Mutational analysis of a nanobody against a glycoside hydrolase family 108 protein

The starting design was a 113-residue nanobody (VHH), modelled against several helices and adjoining loops of its target, a glycoside hydrolase family 108 protein from Paracoccaceae. None of these nanobodies was made or assayed; all structures and effects on binding are predictions.

Target sequence: MPDQDKFVTCFKEVIGEEGDYVNDPRDPGGETKFGIAKRYNPNVDIKALTLEQAREIYRTKYWDPAQCDLLPLAAASVYFDAVVNMGQDTAVRLMQTALGETSDGVIGPRTRGAMRRRGKDPELIVNFQAERGIYYAGRGHFEIYGRGWLRRVIRGAMEAARIEADGEVAA

Starting nanobody: QVQLVESGGGLVQPGRSLRLSCAASGYTGNFFVMAWYRQAPGKQRELVASILFDGTTAYADSVKGRFTISRDNGKNTVYLQMNSLKPEDTAVYYCNVEGDDYWGQGTQVTVSS

The two are predicted to dock like this:
Amino acid sequence: MPDQDKFVTCFKEVIGEEGDYVNDPRDPGGETKFGIAKRYNPNVDIKALTLEQAREIYRTKYWDPAQCDLLPLAAASVYFDAVVNMGQDTAVRLMQTALGETSDGVIGPRTRGAMRRRGKDPELIVNFQAERGIYYAGRGHFEIYGRGWLRRVIRGAMEAARIEADGEVAA
Amino acid sequence: QVQLVESGGGLVQPGRSLRLSCAASGYTGNFFVMAWYRQAPGKQRELVASILFDGTTAYADSVKGRFTISRDNGKNTVYLQMNSLKPEDTAVYYCNVEGDDYWGQGTQVTVSS
């Protein structure tokens, strides 16, 4: 699958979790659209922000630095979601644990190799989403955020399974 | 070694504002959860506000509408803007990241005439 198509697919899944334009003065981020907040993107005209512009921000800020292209579509979808939700360091550490690699947050040759070799294994997605769940459960803030976090993990796993089923049928 | 340094506390009159800052050092990645807690004398430490990497926030009912938490992911820094301060906001305010893992030393906020 072309890299552009893979990112666009995963971006659509992630943007569905982030919501539409909002400008609530009580929100710490200020104006927000497509999950892109004015306070963290001061040079962006949030109200005029197009989906295409948001897509490029997500590609350069999240997708490319986390090297999501190393993974096939289904695994990339859950991994990219974690990068956006939890940050790259946390997402990489959880992926490393799911791969059986040293969990140091560094995307080095061993991690890249493991991502390429094991990316199509359906158990990687299961293990990764389980590691996300374990991580969330261990946060002292789980009582506040846990329902939303677990729904996101479950919804992500269901979509990844759909992607895998589509790939098998289309062959 | 992760270190958290709070600043911005002080003595202020009711109705005034303060802005707390907490800078994290000794860690090269991003923190997922950053939070402010407070502890008044003789009471348990309580959550004031929390903020996730993606900007999602939660507040204690007693501070909603008056306090705003924010973060700068590039600097691993979390802030608490405290408006319309009341005597009951008097406490030591603690910075926290990753739940139970890392705590600052605290900064005193005293709201008194």
């Amino acid at each position: 699958m072309p890299d552009q198509d893979k990112f666009v697919t995963c971006f659509k899944e992630v943007i569905g979790e982030e919501g539409d334009y909002v400008n609530d003065p009580r929100d710490p981020g200020g104006e927000t659209k497509f999950g892109i907040a004015k306070r963290y993107n001061p040079n962006v005209d949030i109200k005029a922000l197009t989906l295409e512009q948001a897509r490029e921000i997500y590609r350069t800020k999240y997708w490319d630095p986390a090297q999501c292209d190393l993974l096939p579509l289904a695994a990339a979808s859950v991994y990219f979601d974690a990068v956006v939700n939890m940050g790259q360091d946390t997402a990489v550490r959880l992926m490393q644990t799911a791969l059986g690699e040293t969990s140091d947050g560094v995307i080095g040759p061993r991690t890249r190799g493991a991502m390429r070799r094991r990316g199509k294994d359906p158990e990687l997605i299961v293990n990764f989403q389980a590691e996300r769940g374990i991580y969330y459960a261990g946060r002292g803030h789980f009582e506040i955020y846990g329902r939303g976090w677990l729904r996101r993990v479950i919804r992500g796993a269901m979509e990844a399974a759909r992607i895998e089923a589509d790939g098998e049928v289309a062959a | 070694q992760v270190q958290l340094v709070e600043s911005g506390g002080g003595l202020v009159q009711p109705g005034r504002s303060l802005r707390l800052s907490c800078a994290a050092s000794g860690y090269t990645g991003n923190f997922f959860v950053m939070a402010w807690y407070r502890q008044a004398p003789g009471k348990q430490r309580e959550l004031v506000a929390s903020i996730l990497f993606d900007g999602t926030t939660a507040y204690a009912d007693s501070v909603k509408g008056r306090f705003t938490i924010s973060r700068d992911n590039g600097k691993n820094t979390v802030y608490l803007q405290m408006n319309s301060l009341k005597p009951e906001d008097t406490a030591v305010y603690y910075c926290n990241v990753e739940g139970d893992d890392y705590w600052g030393q605290g900064t005193q906020v005293t709201v008194s005439s």

Residues are numbered sequentially along each chain, without an antibody numbering scheme. All three complementarity-determining regions (CDRs) met the target. In CDR1, Tyr27 hydrogen-bonded to target Asp89, Phe32 lay among target Met86, Tyr135, Tyr136 and Trp149, and Val33 rested on target His141. In CDR2, Ser50, Leu52, Thr56 and Ala58 gathered around target Tyr145, while Phe53 lay against target Tyr62, Met86 and Gly87. In CDR3, Glu98 and Asp101 formed salt bridges with target Arg139. Each mutant was built from, and compared with, the best design so far, called the template.

The mutant p.Phe53Leu ranked worse than the starting design. The aromatic ring in CDR2 had covered target Tyr62, Met86 and Gly87, and a smaller leucine may have covered them less well. The mutant could not be placed reliably on the target, however, so the cause remained uncertain.

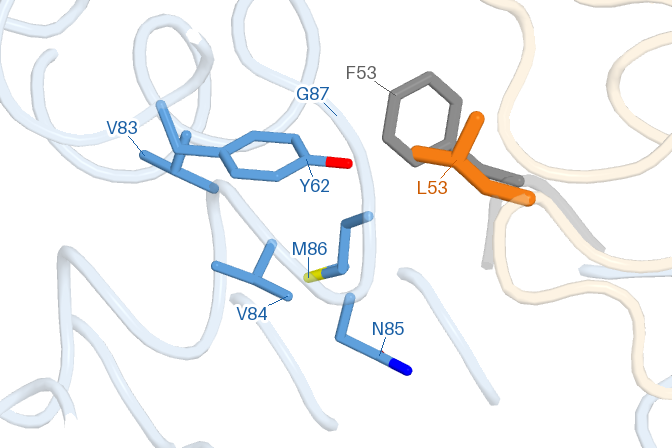
The p.Phe53Leu mutation, with the old side chain in gray, the new one in orange and target residues, including Tyr62, Met86 and Gly87, in blue. Dashes in these pictures mark polar contacts in a single prediction; the text follows the consensus of the predictions, so the two can differ.

In CDR1, p.Phe32Trp was predicted to be strongly deleterious. Phenylalanine had occupied a largely aromatic pocket formed by target Met86, Tyr135, Tyr136 and Trp149. No dependable binding arrangement emerged with tryptophan, whose double ring was perhaps too large for that space.

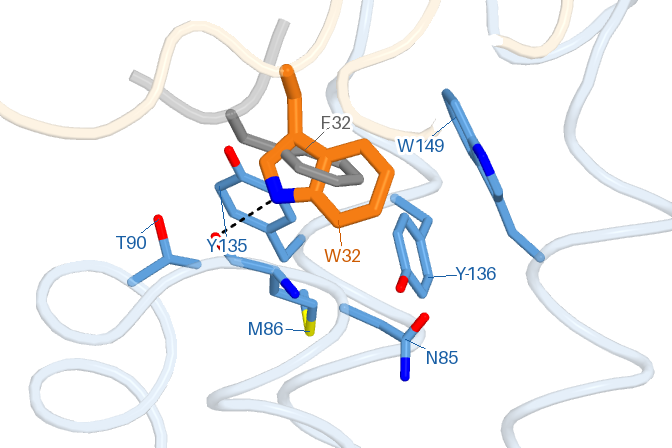
The p.Phe32Trp mutation beside target Met86, Tyr135, Tyr136 and Trp149.

The mutant p.Phe53Gly scored far below the template, and its position on the target was uncertain. Glycine left no side chain to meet target Tyr62, Met86 and Gly87, and its flexible backbone may also have loosened CDR2.

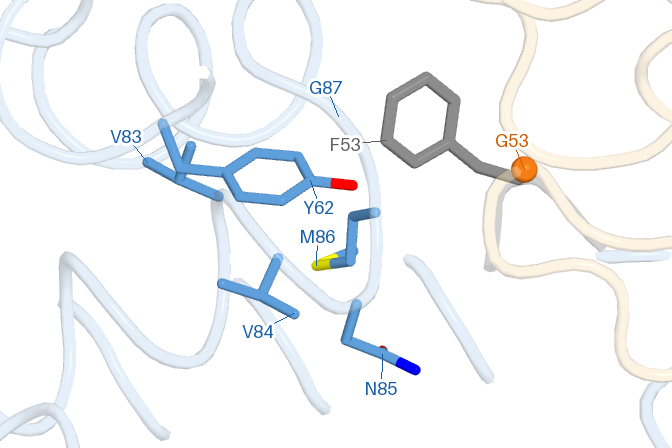
The p.Phe53Gly mutant laid onto the template's pose, near target Tyr62, Met86 and Gly87.

With p.Val33Tyr, the nanobody was predicted to bind much more tightly. Valine at this CDR1 position had touched target His141, whereas tyrosine lay along target Arg139 and Gly140 and hydrogen-bonded to the Gly140 backbone. Glycine leaves its main chain accessible, which probably suited a flat ring bearing a polar group. The surrounding interface also shifted. Nanobody Ser50 gained a hydrogen bond to target His141 as framework Tyr37 lost one, and nanobody Ala58 replaced Leu47 against target Ile144. Nanobody Asp54 also no longer sat close to target Glu18, another negative charge. This mutant became the template.

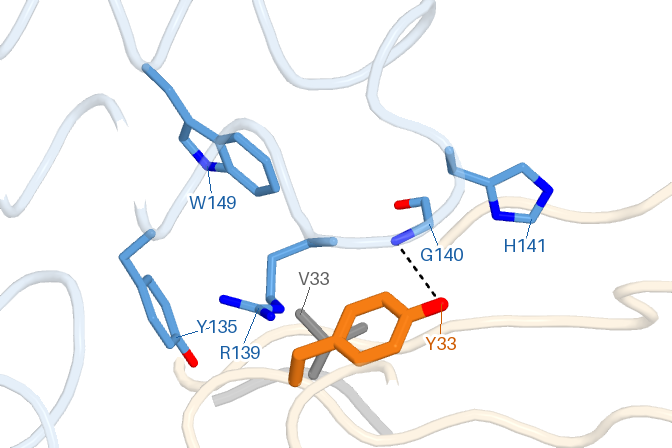
The p.Val33Tyr mutation beside target Arg139, Gly140 and His141.

Introduced into the new template, p.Leu52Asp ranked far worse. The CDR2 leucine had rested against the rings of target Tyr145 and Trp149, and the mutant gave no trustworthy model of the complex. Aspartate presumably fitted poorly because it offers little nonpolar surface and its charge is costly to remove from water.

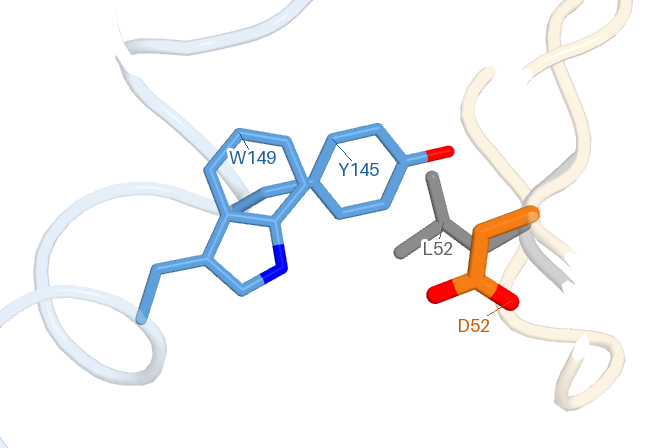
The p.Leu52Asp mutant superimposed on the template's pose, with target Tyr145 and Trp149.

The mutation p.Thr56Val was predicted to be neutral and was not kept. Threonine and valine have nearly the same shape, and both leaned on target Tyr145 from CDR2. The threonine hydroxyl therefore seemed to contribute little.

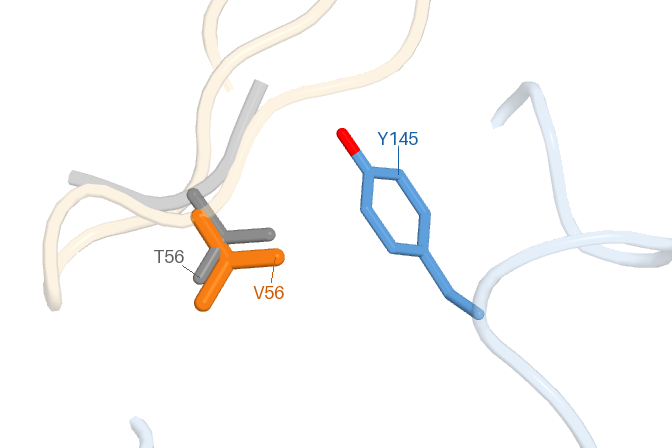
The p.Thr56Val mutation next to target Tyr145.

The mutant p.Phe53His scored about level with the template. In place of phenylalanine's packing against target Met86 and Gly87, histidine hydrogen-bonded to the backbone of target Asn85. Elsewhere, nanobody Asp72 gained a salt bridge with target Arg39, and nanobody Asn73 and Glu98 gained hydrogen bonds to target Tyr40 and Thr90, respectively. Nanobody Tyr27 lost its hydrogen bond to target Asp89, and Phe32 its contact with target Arg139. Gains and losses apparently balanced, and the template was retained.

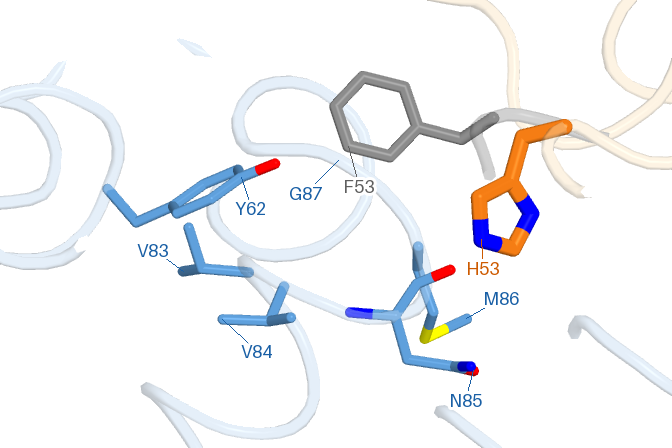
The p.Phe53His mutation with target Asn85, Met86 and Gly87.

The nanobody carrying p.Phe32Val was predicted to bind more weakly. Phenylalanine had reached target Asn85, Met86, Tyr135, Tyr136, Arg139 and Trp149, but valine kept only Met86. Nanobody Phe53 also lost its hold on target Met86 and Gly87. Valine was probably too short to reach the aromatic walls of the pocket.

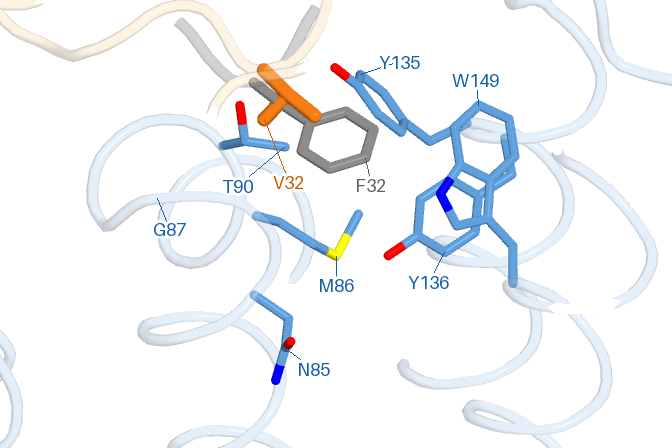
The p.Phe32Val mutation among target Met86, Tyr135, Tyr136 and Trp149.

Elsewhere in CDR1, p.Tyr27Lys left the ranking essentially unchanged and was set aside. Lysine exchanged tyrosine's hydrogen bond to target Asp89 for a salt bridge, but brought its positive charge near target Arg93. Nanobody Phe32 gained a contact with target Thr90, while nanobody Asp54 again approached target Glu18. Repulsion between like charges may have cancelled the value of the salt bridge.

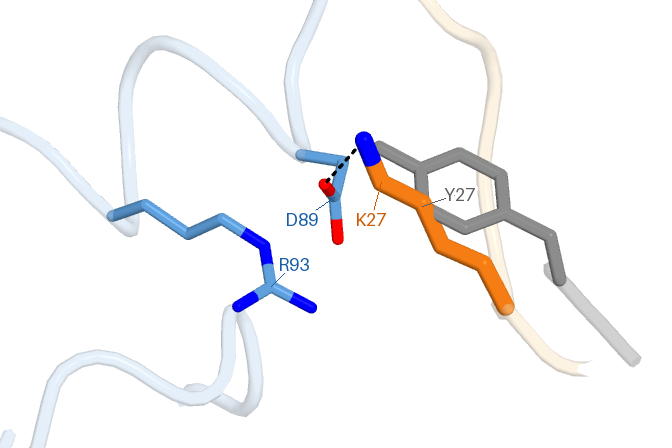
The p.Tyr27Lys mutation with target Asp89 and Arg93.

The mutation p.Phe53Leu, now made in the template containing Tyr33, was predicted to be beneficial. Phenylalanine had packed against target Met86 and Gly87, whereas leucine only grazed these residues and target Tyr40 and Asn85. Nanobody Phe32 also lost its contact with target Arg139. These contacts did not explain the gain. The same mutation had ranked worse alongside Val33, so its effect depended on the background; possibly the interface rearranged by Tyr33 relied less on a ring at position 53. The double mutant, p.Val33Tyr + p.Phe53Leu, became the template.

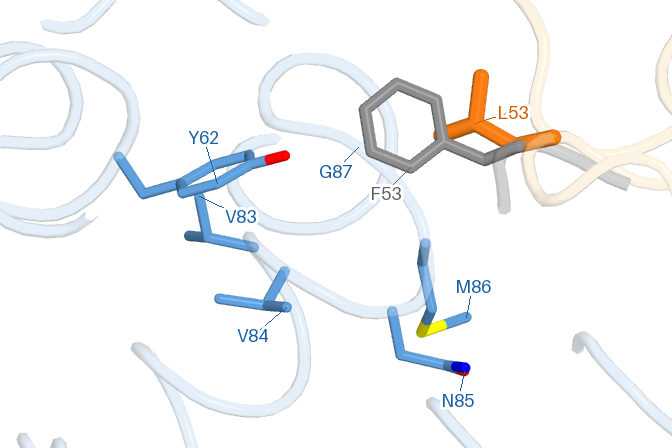
The p.Phe53Leu mutation in the Tyr33 nanobody, near target Asn85, Met86 and Gly87.

At the neighbouring position, p.Leu52Phe scored far below this template. Like leucine, phenylalanine contacted target Tyr145 and Trp149, but nanobody Ser50 lost its hydrogen bonds to Tyr145, and nanobody Ala58 parted from target Ile144. New contacts, including a backbone hydrogen bond between nanobody Thr57 and target Tyr145, evidently did not compensate. The bulkier ring probably disturbed the close fit of CDR2 around that tyrosine.

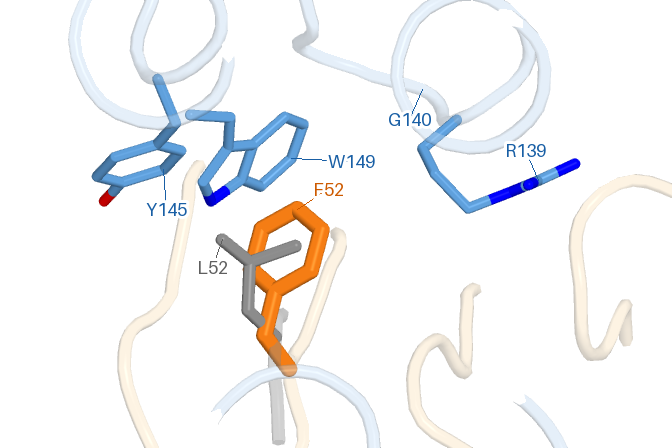
The p.Leu52Phe mutation against target Tyr145 and Trp149.

No appreciable change in binding was predicted for p.Tyr27Asn, and the template stood. The shorter asparagine made no lasting contact with the target, giving up both the packing and the hydrogen bond with target Asp89. That interaction thus appeared dispensable.

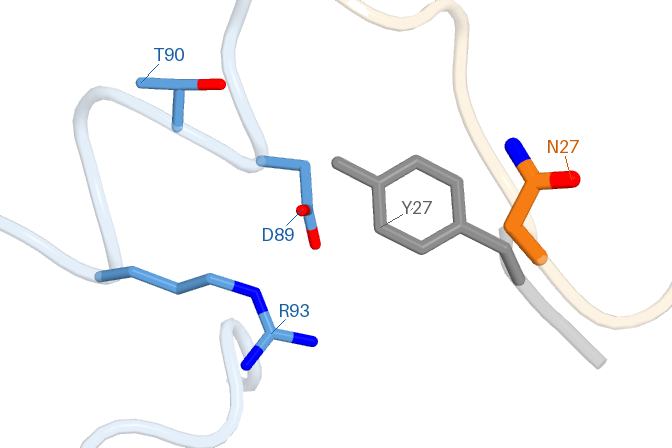
The p.Tyr27Asn mutation near target Asp89, Thr90 and Arg93.

The mutant p.Phe32Leu ranked far worse. Leucine still touched target Met86, Tyr135 and Tyr136, but no longer Asn85 or Trp149. Nanobody Tyr27 lost its hydrogen bond to target Asp89, while Glu98 gained one to target Thr90. Taken with the valine and tryptophan mutants, this suggested that the pocket required the size and flatness of a phenyl ring as well as its hydrophobicity.

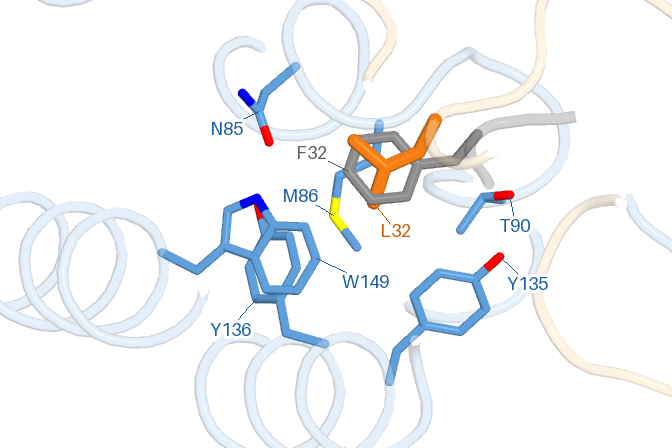
The p.Phe32Leu mutation among target Asn85, Met86, Tyr135, Tyr136 and Trp149.

In CDR3, p.Glu98Asn was predicted to be neutral and was not carried forward. Asparagine lost glutamate's packing against target Tyr135 but preserved the hydrogen bond to it, along with the backbone hydrogen bond to target Arg139. In this template, hydrogen bonding seemed sufficient without a negative charge.

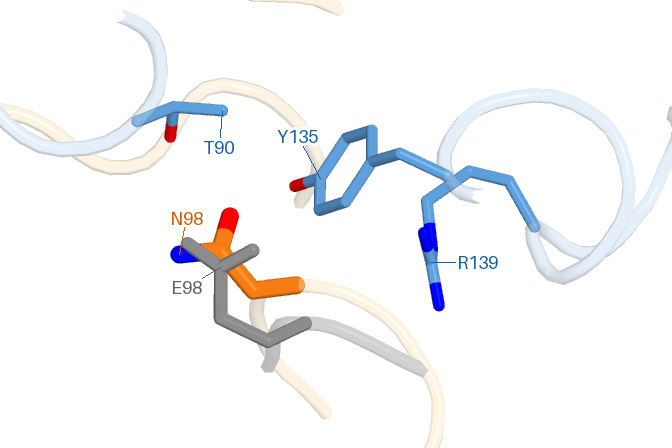
The p.Glu98Asn mutation with target Thr90, Tyr135 and Arg139.

Much weaker binding was predicted for p.Gly99Tyr. The CDR3 glycine had only brushed target Gly138 and Arg139, and the mutant could not be positioned with confidence. There may have been no room for a ring so near the target loop, or CDR3 may have needed a backbone conformation that favors glycine.

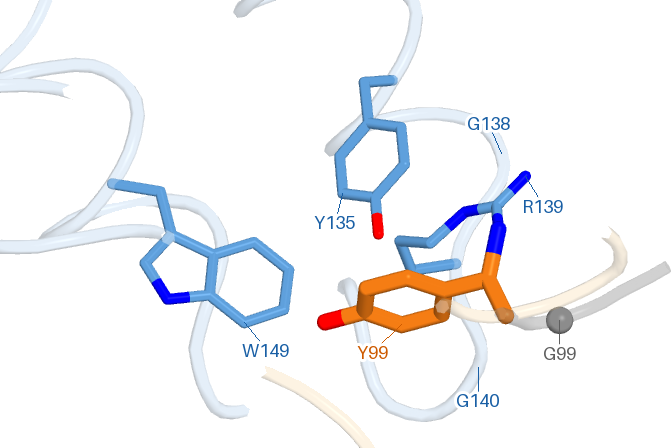
The p.Gly99Tyr mutation beside target Gly138, Arg139 and Gly140.

The mutant p.Tyr33His ranked on a par with the template, which was kept. Histidine reproduced tyrosine's packing along target Arg139 and Gly140 and its hydrogen bond to the Gly140 backbone. This supported the inference that the site suited a flat ring able to form a hydrogen bond, which the original valine lacked.

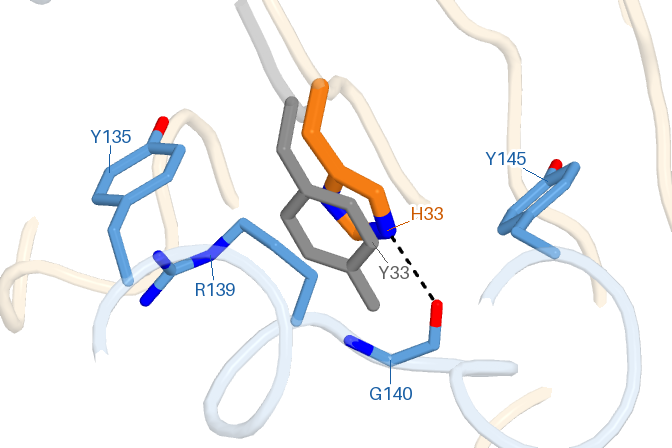
The p.Tyr33His mutation alongside target Arg139 and Gly140.

With p.Tyr27Ile, the nanobody scored about the same as the template, and the mutation was not adopted. Isoleucine stayed against target Asp89 but could not hydrogen-bond through its side chain. As with lysine and asparagine, the identity of this CDR1 residue seemed to matter little.

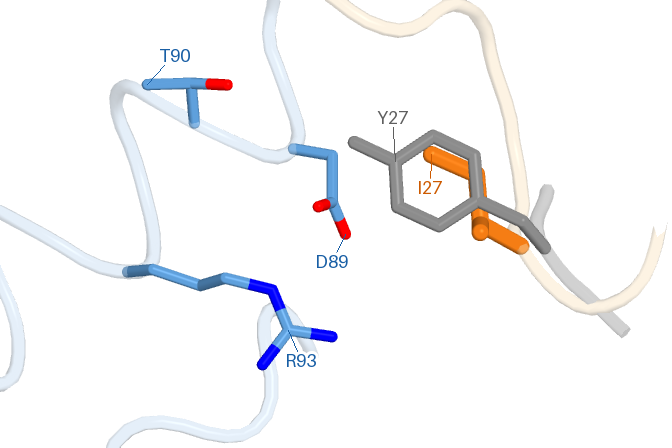
The p.Tyr27Ile mutation near target Asp89, Thr90 and Arg93.

The best design overall was p.Val33Tyr + p.Phe53Leu. It ranked far better than the starting nanobody, and its interface was predicted with confidence.

Final nanobody: QVQLVESGGGLVQPGRSLRLSCAASGYTGNFFYMAWYRQAPGKQRELVASILLDGTTAYADSVKGRFTISRDNGKNTVYLQMNSLKPEDTAVYYCNVEGDDYWGQGTQVTVSS

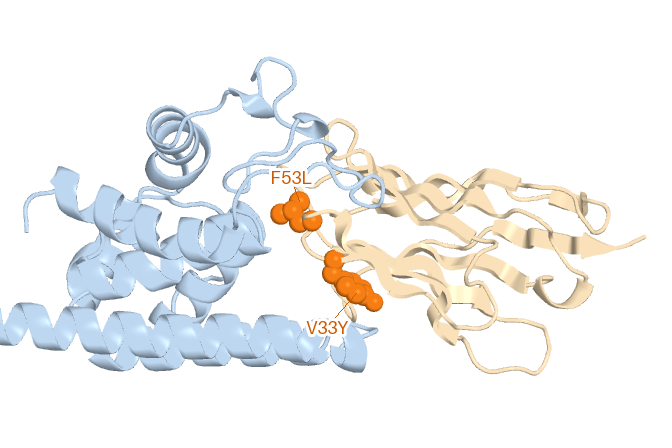
The final complex, with the target in pale blue, the nanobody in pale orange and the side chains introduced by p.Val33Tyr + p.Phe53Leu as orange spheres.

For this target, the predictions favored an interface built on nanobody positions 32, 33 and 52. Position 32 called for phenylalanine in the pocket of target Met86, Tyr135, Tyr136 and Trp149. Position 33 called for a polar ring, tyrosine or histidine, able to lie along target Arg139 and bond to the Gly140 backbone. Position 52 called for leucine against target Tyr145 and Trp149, with nanobody Ser50 and Ala58, neither of which was mutated, supplying hydrogen bonds to Tyr145. Leucine was preferred at nanobody position 53 only once Tyr33 was present, while positions 27, 56 and 98 tolerated the replacements tried. The changes to avoid in the nanobody, according to the predictions, were a larger ring or an aliphatic side chain at 32, an acidic or bulkier aromatic residue at 52, loss of the side chain at 53, and a large residue in place of Gly99.